Substitutions in a minibinder designed against Tropheryma whipplei TWT_455

Target, the UPF0102 protein TWT_455: MTHDVSKYALGRIAEDKACDYLSVNGYIVLDRNWYCRFGELDIIARKNGVIVAVEVKGGKRNADYPICNITVKKLSKLTFLLKAWLHENKLNEFCIDLRIDAISVTFIPELQIRHFVGIL

Starting binder, 72 residues: ELTERERLLAFAKSYLRDTAAALRRARSEEEREEIRRERLEYDGQYFVERFREFGEAALDRFLRLKEEAERQ

A model of the two together, with the target as the first chain:
Amino acid sequence: MTHDVSKYALGRIAEDKACDYLSVNGYIVLDRNWYCRFGELDIIARKNGVIVAVEVKGGKRNADYPICNITVKKLSKLTFLLKAWLHENKLNEFCIDLRIDAISVTFIPELQIRHFVGIL
Amino acid sequence: ELTERERLLAFAKSYLRDTAAALRRARSEEEREEIRRERLEYDGQYFVERFREFGEAALDRFLRLKEEAERQ
Repeated sequence: MTHDVSKYALGRIAEDKACDYLSVNGYIVLDRNWYCRFGELDIIARKNGVIVAVEVKGGKRNADYPICNITVKKLSKLTFLLKAWLHENKLNEFCIDLRIDAISVTFIPELQIRHFVGIL
Repeated sequence: ELTERERLLAFAKSYLRDTAAALRRARSEEEREEIRRERLEYDGQYFVERFREFGEAALDRFLRLKEEAERQ
């Protein structure tokens, strides 16, 4: 079980690092690990009138992290989930700009955070 | 100020409009069937559950909108 716990722990640490990064860069984190029976969102944050769902990928090494290859199908799903989050929070998409971002967090040889803004 | 029902309807219409556009752009019947299954059948249950709380008339309105989106 140590193997599975290590990967799970890396994922949680990566999410914490992503939240710290977003806060330092002027985002307000609104929610984390939001879940409904149709899926989940890692981080939901706001900056300058834009609400952003941030997909977080944690890994050991940065060498080959293909964040920019998120499929149109996955992007559509994340967009649906973000709009559902808006509804559950009594917000209206007509008054709010929405965006999907990705953050990769890698630890070897050193901590590296890469923020991919607007991955559409 | 929009009511909860009005916000839900706006969300549903936006989602169905995007789904209809995806069905029109699909290049194969296999792709269209995947869109129907994943969006209309599975994700669509979100709206069925929410509209049912507002009563039979509200649910019926959503189901008719969904049927129109299925036709493209």

The site was a helical stretch of the target carrying Lys73, Lys77, Phe80, Lys83 and His87, flanked by loops bearing Arg37, Phe38 and Lys90. The binder met it with helices 1 and 2. All structures and effects described here were computed, and binding was never measured. The starting design served as the first lead.

Trial 1 made Q45F in helix 2, where Gln45 rested against target Phe38. The calculation strongly disfavored it. No reliable binding pose emerged, perhaps because a large ring fitted poorly beside the target loop.

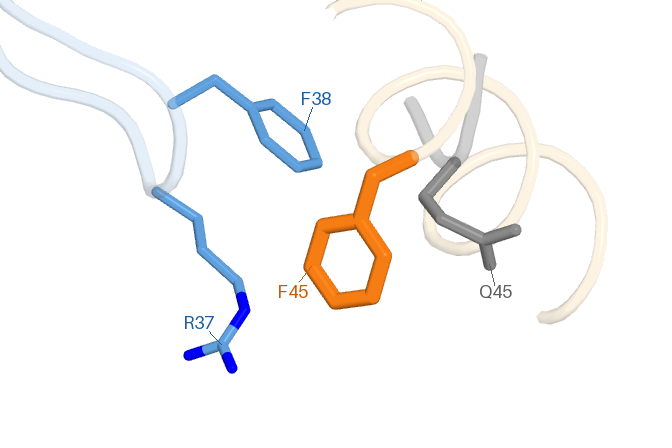
Q45F near target Arg37 and Phe38, with the old side chain gray, the new one orange and target residues blue. Each close-up shows one of several predicted models, with close polar atoms joined by dashes; some don't hold up in repeat predictions, and the text doesn't count them.

Trial 2 combined R25L in helix 1 with E38Q in helix 2. Arg25 had no stable partner, while Glu38 formed a salt bridge with target Lys73. The pair was predicted to be very harmful, and the binder could not be placed with confidence. Losing the acid's charge was a plausible cause, though neither substitution was tested alone.

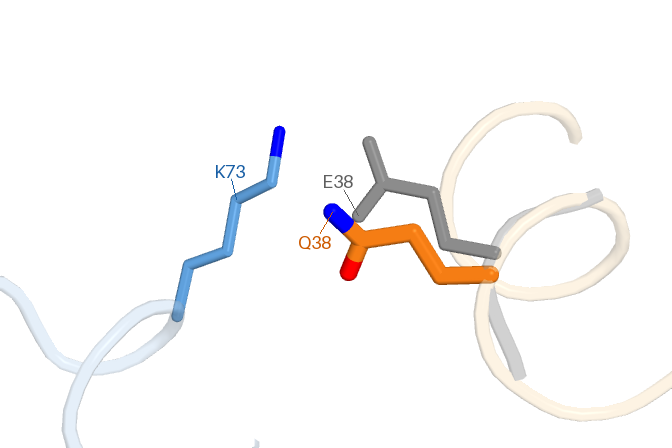
E38Q and target Lys73, with the variant overlaid on the earlier pose.

Trial 3 returned to Gln45, the neighbor of target Phe38, with Q45M. The variant was predicted to bind much more weakly and had no dependable pose. Since flexible methionine fared like phenylalanine, nonpolar bulk seemed unsuited to this position.

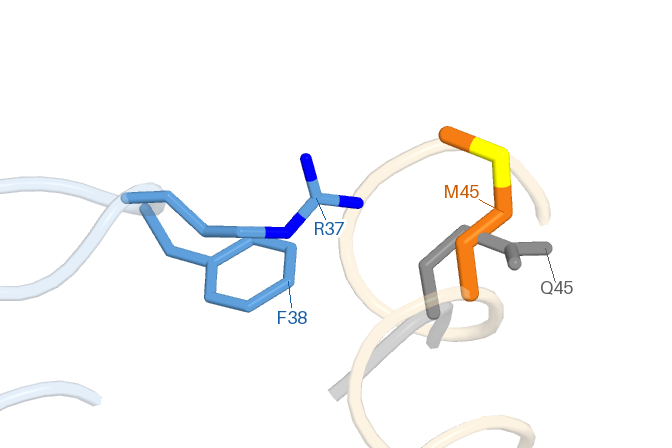
Q45M near target Arg37 and Phe38, overlaid on the earlier pose.

Trial 4 paired E38Q with Y42I in helix 2. Glu38 bridged to target Lys73, and Tyr42 lay against target Phe38 while hydrogen bonding to the backbone of target Arg37. Predicted binding diminished sharply, and the pose was uncertain. E38Q was shared with trial 2, which cast suspicion on it without isolating it.

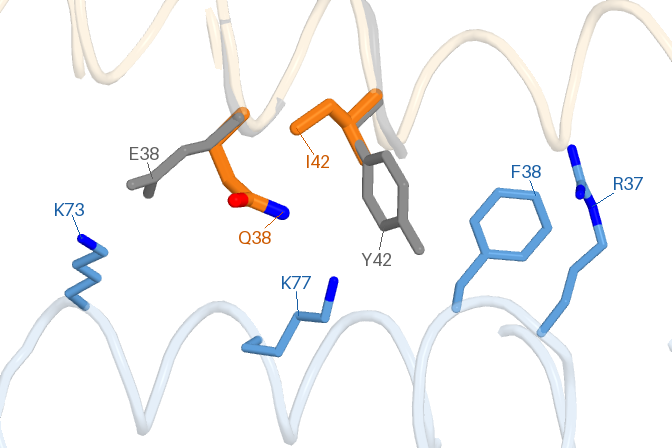
E38Q and Y42I with target Arg37, Phe38, Lys73 and Lys77, overlaid on the earlier pose.

Trial 5 made D43E in helix 2, where Asp43 formed a salt bridge with target Lys77 and touched target Phe80. The calculation favored the variant, which became the current lead. Glu43 kept the Phe80 contact but lost the salt bridge, so contacts did not explain the gain. Glutamate's greater helix propensity may have contributed.

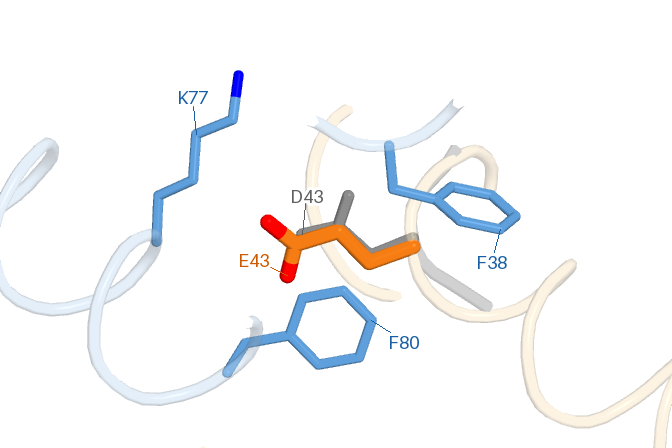
D43E with target Phe38, Lys77 and Phe80.

Trial 6 made L8N in helix 1, replacing a leucine that packed against target His87. This was predicted to be very harmful, and no credible pose remained. Small, polar asparagine probably covered the histidine ring poorly, and it is also a weak helix former.

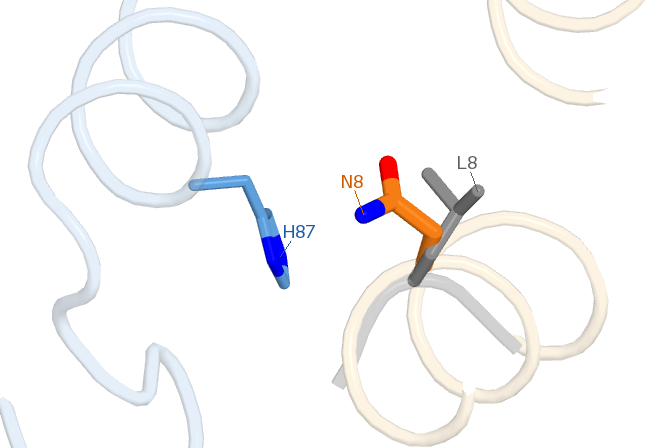
L8N beside target His87.

Trial 7 combined R25L and Y42I. Arg25 lacked a steady partner, whereas Tyr42 contacted target Phe38 and the Arg37 backbone. The pair was predicted to boost binding and joined D43E in the current lead. Leu25 reached target Val72, and Ile42 gave up the hydrogen bond but packed against both Phe38 and Phe80 of the target. Binder Glu31 gained hydrogen bonds to the backbone of target Val72 and Lys73, while binder Ala10, Arg39 and Glu43 lost contacts and Arg7 lay close to the like charge of target Lys90. Better nonpolar packing was a likely reason, although credit could not be divided. The result also added to the suspicion of E38Q in trials 2 and 4.

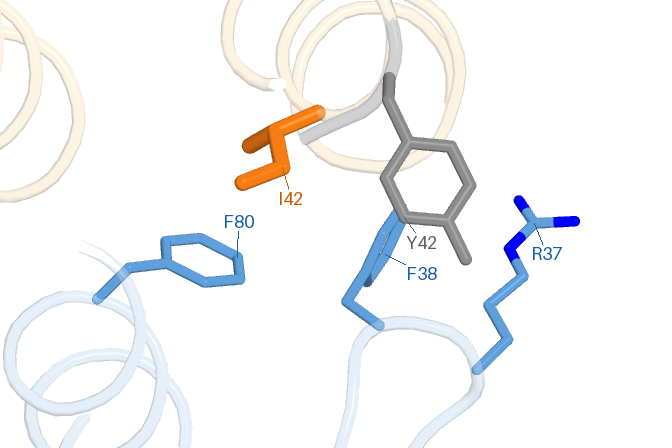
Y42I with target Arg37, Phe38 and Phe80.

Trial 8 made Q45G, removing the side chain that lay on target Phe38. It was predicted to be harmless but no improvement, and was not kept. Gly45 only grazed target Arg37 and Phe38, and binder Ala10 regained contact with target Phe94. Position 45 apparently tolerated an absent side chain better than a bulky nonpolar one, though the latter had been tried on an earlier lead.

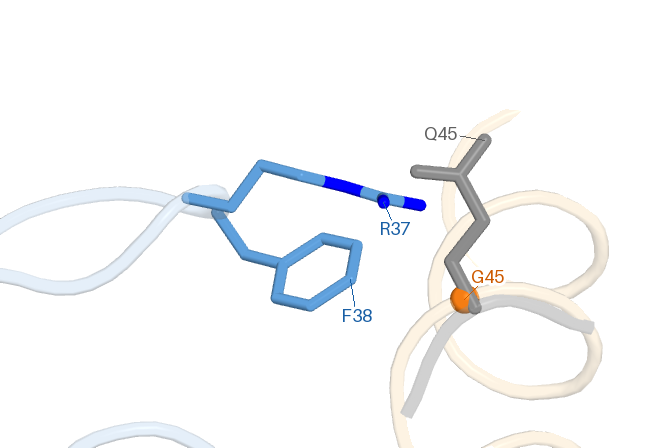
Q45G near target Arg37 and Phe38.

Trial 9 made S14D in helix 1, where Ser14 hydrogen bonded to target Lys83 and Glu93. The calculation strongly disfavored it. Asp14 lost those bonds and made only marginal contact with Lys83. A small neutral hydroxyl can serve both oppositely charged partners, whereas aspartate was probably repelled by Glu93.

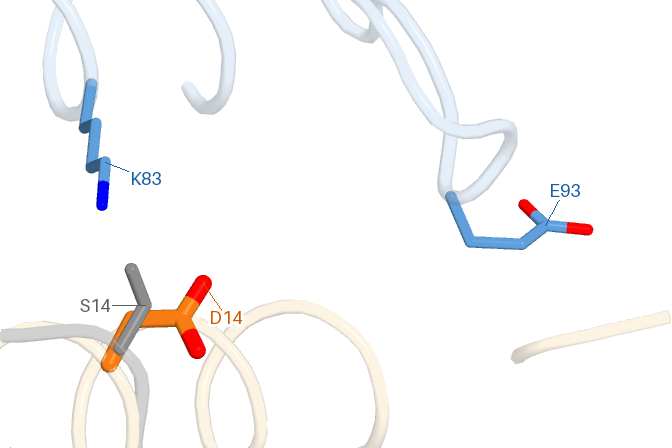
S14D with target Lys83 and Glu93.

Trial 10 combined S14H and E38Y. Ser14 linked target Lys83 and Glu93, and Glu38 by now formed its salt bridge with target Lys77. The variant was predicted to bind much more weakly. His14 touched target Phe94 and Tyr38 lay along target Lys73 and Lys77, but neither kept the original polar bonds. Binder Asp18 also lost its salt bridge to target Lys83, and Leu25 and Glu31 lost contact with target Val72. Added contacts from binder Ala10, Arg39 and Glu43 apparently did not compensate, and either substitution could have been responsible.

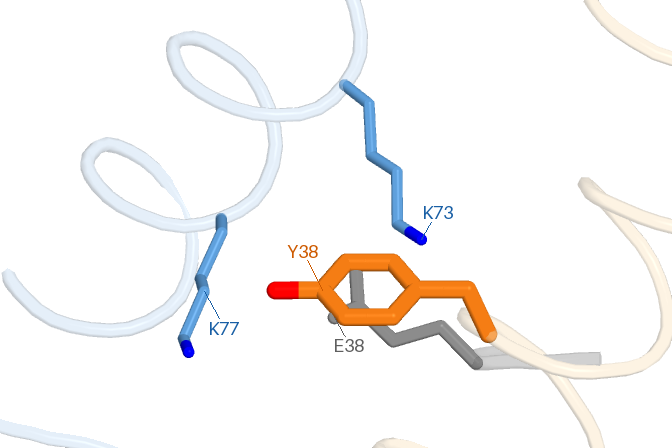
E38Y with target Lys73 and Lys77.

Trial 11 made R7Y in helix 1. Arg7 packed against target Asn92 and Lys90, despite sharing the lysine's positive charge. The substitution was predicted to diminish binding greatly. Tyr7 left Lys90, touched target His87 and Asn92, and hydrogen bonded to the backbone of target Leu91. These reasonable-looking contacts did not account for the decline.

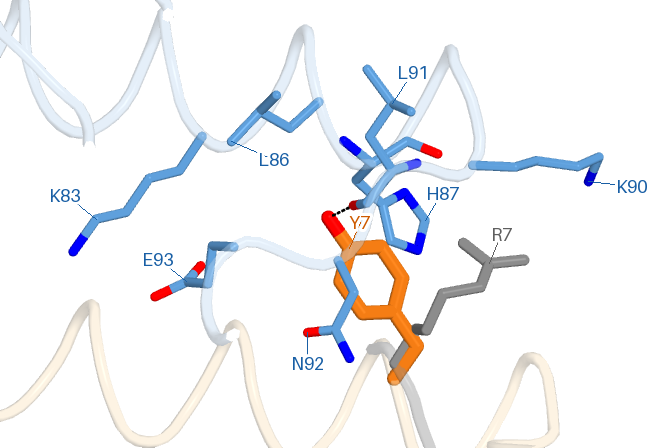
R7Y with target Lys83, Leu86, His87 and the stretch from Lys90 to Glu93.

Trial 12 paired I35L and F47I in helix 2, where Ile35 touched target Lys73 and Phe47 touched target Phe80. The pair was strongly disfavored by the calculation and yielded no trustworthy pose. Both positions remained hydrophobic, suggesting that shape or aromatic character mattered at one or both.

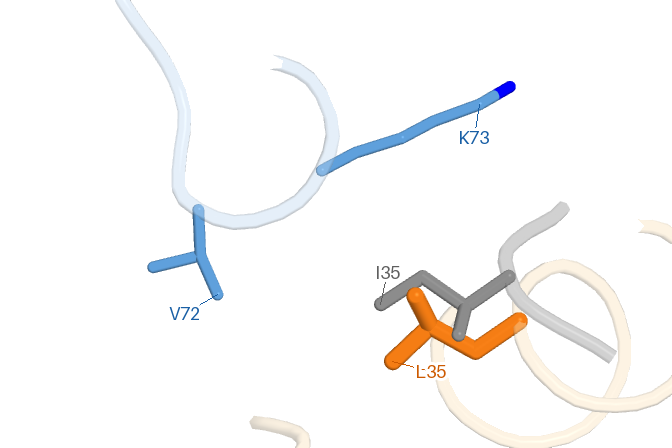
I35L with target Val72 and Lys73.

Trial 13 made L25A, shortening the side chain that packed on target Val72. Predicted binding was essentially unchanged, and the current lead kept leucine. Ala25 still reached Val72, so leucine's extra bulk was probably not the source of the gain in trial 7.

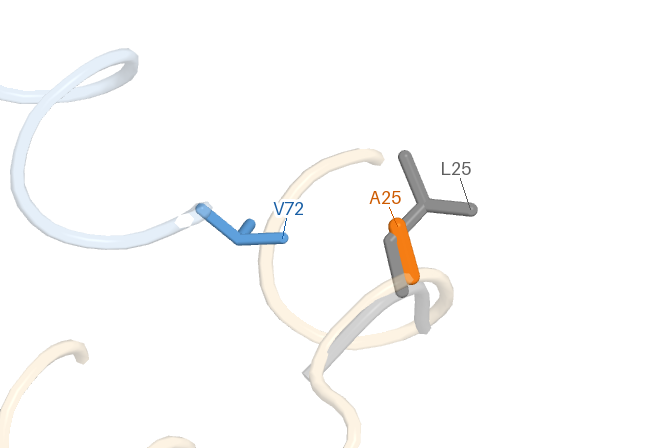
L25A beside target Val72.

Trial 14 made R7F, again replacing the arginine beside target Lys90 and Asn92. It was predicted to be very harmful, leaving the pose unresolved. Together with R7Y, this suggested that a long, flexible, polar side chain suited this loop better than a ring, even at the cost of charge repulsion.

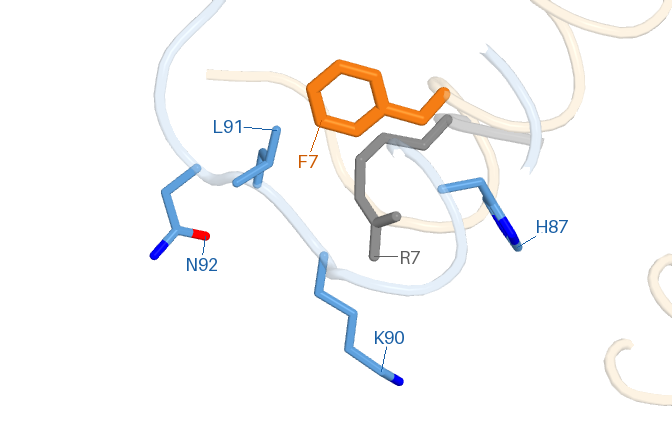
R7F with target His87, Lys90, Leu91 and Asn92.

Trial 15 combined L8A and F47R, altering the residues that covered target His87 and Phe80, respectively. The variant was predicted to bind far more weakly and could not be reliably positioned. Alanine removed nonpolar surface and arginine introduced charge beside an aromatic ring, and either might have been enough.

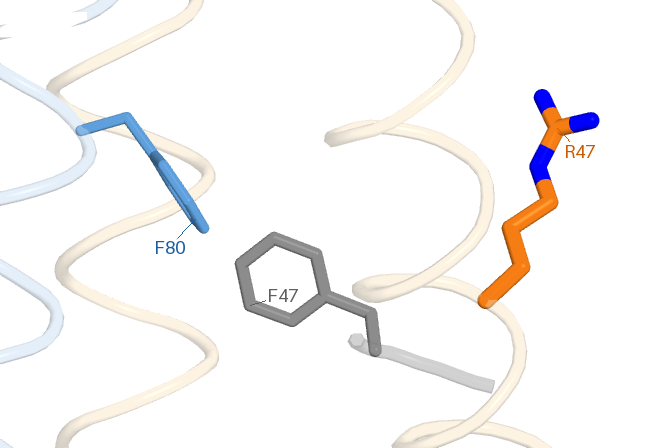
F47R and target Phe80, overlaid on the earlier pose.

Trial 16 introduced E31Y and E34Y in helix 2. Glu31 hydrogen bonded to the backbone of target Val72 and Lys73, and Glu34 formed a salt bridge with that lysine. The calculation strongly disfavored the pair and gave no settled pose. Tyrosines probably could not replace the acids at this positively charged end of the target helix, though their separate effects were unknown.

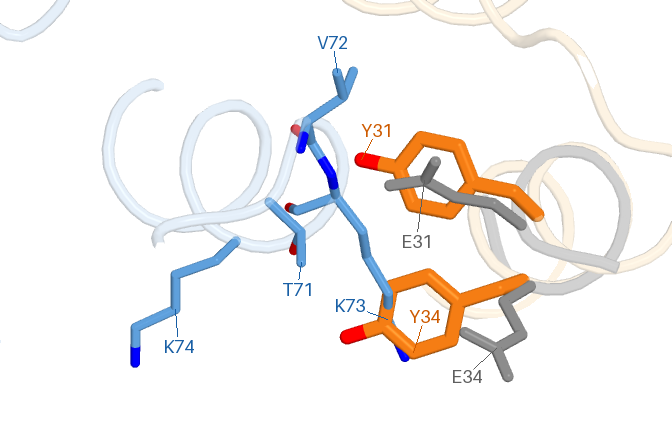
E31Y and E34Y with target Thr71, Val72, Lys73 and Lys74, overlaid on the earlier pose.

Trial 17 made Y15F in helix 1, where Tyr15 packed against target Phe80. It was predicted to be helpful and was carried into the current lead. Phe15 preserved the ring contact, while binder Ile35 gained contact with target Val72 and Arg39 hydrogen bonded to the backbone of target Ser76. The tyrosine hydroxyl had no evident target partner, so removing it may have made the ring easier to bury.

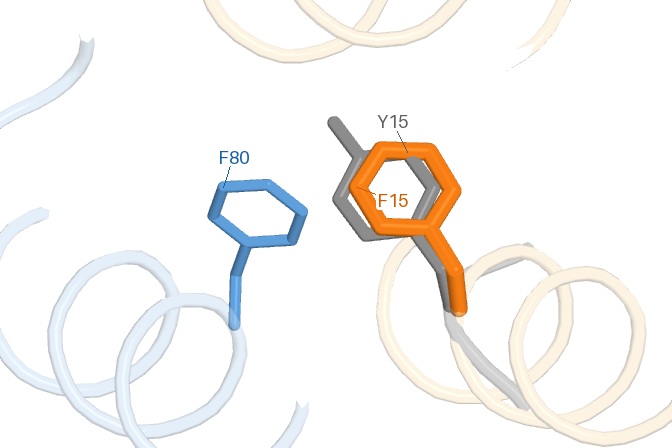
Y15F beside target Phe80.

Trial 18 made E38K, reversing the charge of the residue paired with target Lys77. This was predicted to diminish binding severely. The binder adopted a different pose, in which Lys38 merely brushed target Cys68 and Asn69. Repulsion from the target's lysines was the likely cause, consistent with the poor showing of every variant that lacked Glu38.

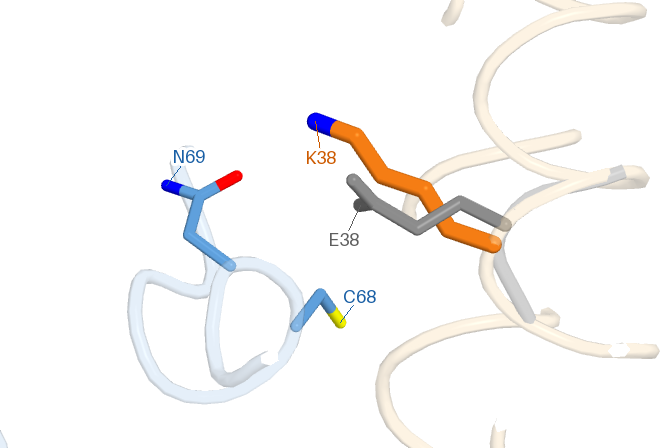
E38K with target Cys68 and Asn69, with the earlier binder overlaid on the variant's pose.

The best design came from trial 17 and carried Y15F, R25L, Y42I and D43E. Its interface was modelled with confidence, and it was predicted to bind much more tightly than the starting design.

Final binder: ELTERERLLAFAKSFLRDTAAALRLARSEEEREEIRRERLEIEGQYFVERFREFGEAALDRFLRLKEEAERQ

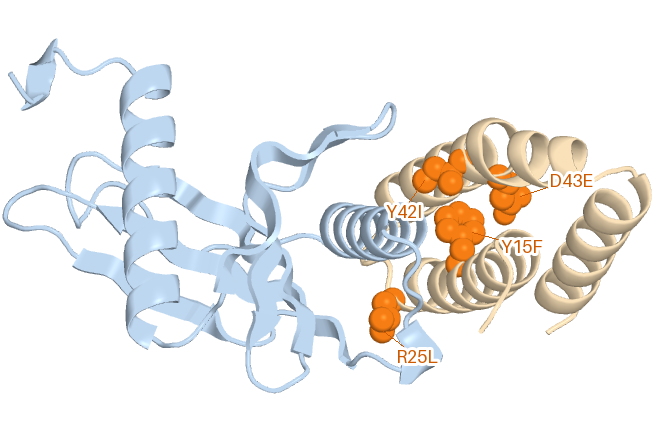
The final complex, with the target pale blue, the binder pale orange and side chains that differ from the start as orange spheres.

Overall, the predictions favored a nonpolar center over target Phe38 and Phe80, formed by binder Phe11, Phe15, Ile42, Tyr46 and Phe47, with Leu8 covering target His87. Around it they favored acids facing the target's basic residues, most clearly Glu38 at Lys77. Glu34 at Lys73, Asp18 at Lys83, Glu49 at Arg37 and Glu31 at the target backbone completed this rim, although these, like Phe11, Tyr46 and Phe47, were never varied alone. Position 14 suited a small neutral hydroxyl, position 7 arginine, and position 43 glutamate over aspartate. Position 25 accepted leucine or alanine, and position 45 glutamine or glycine. The calculations argued against rings at position 7, nonpolar bulk at 45, smaller or polar residues at 8, an acid at 14 and, especially, loss of the negative charge at 38.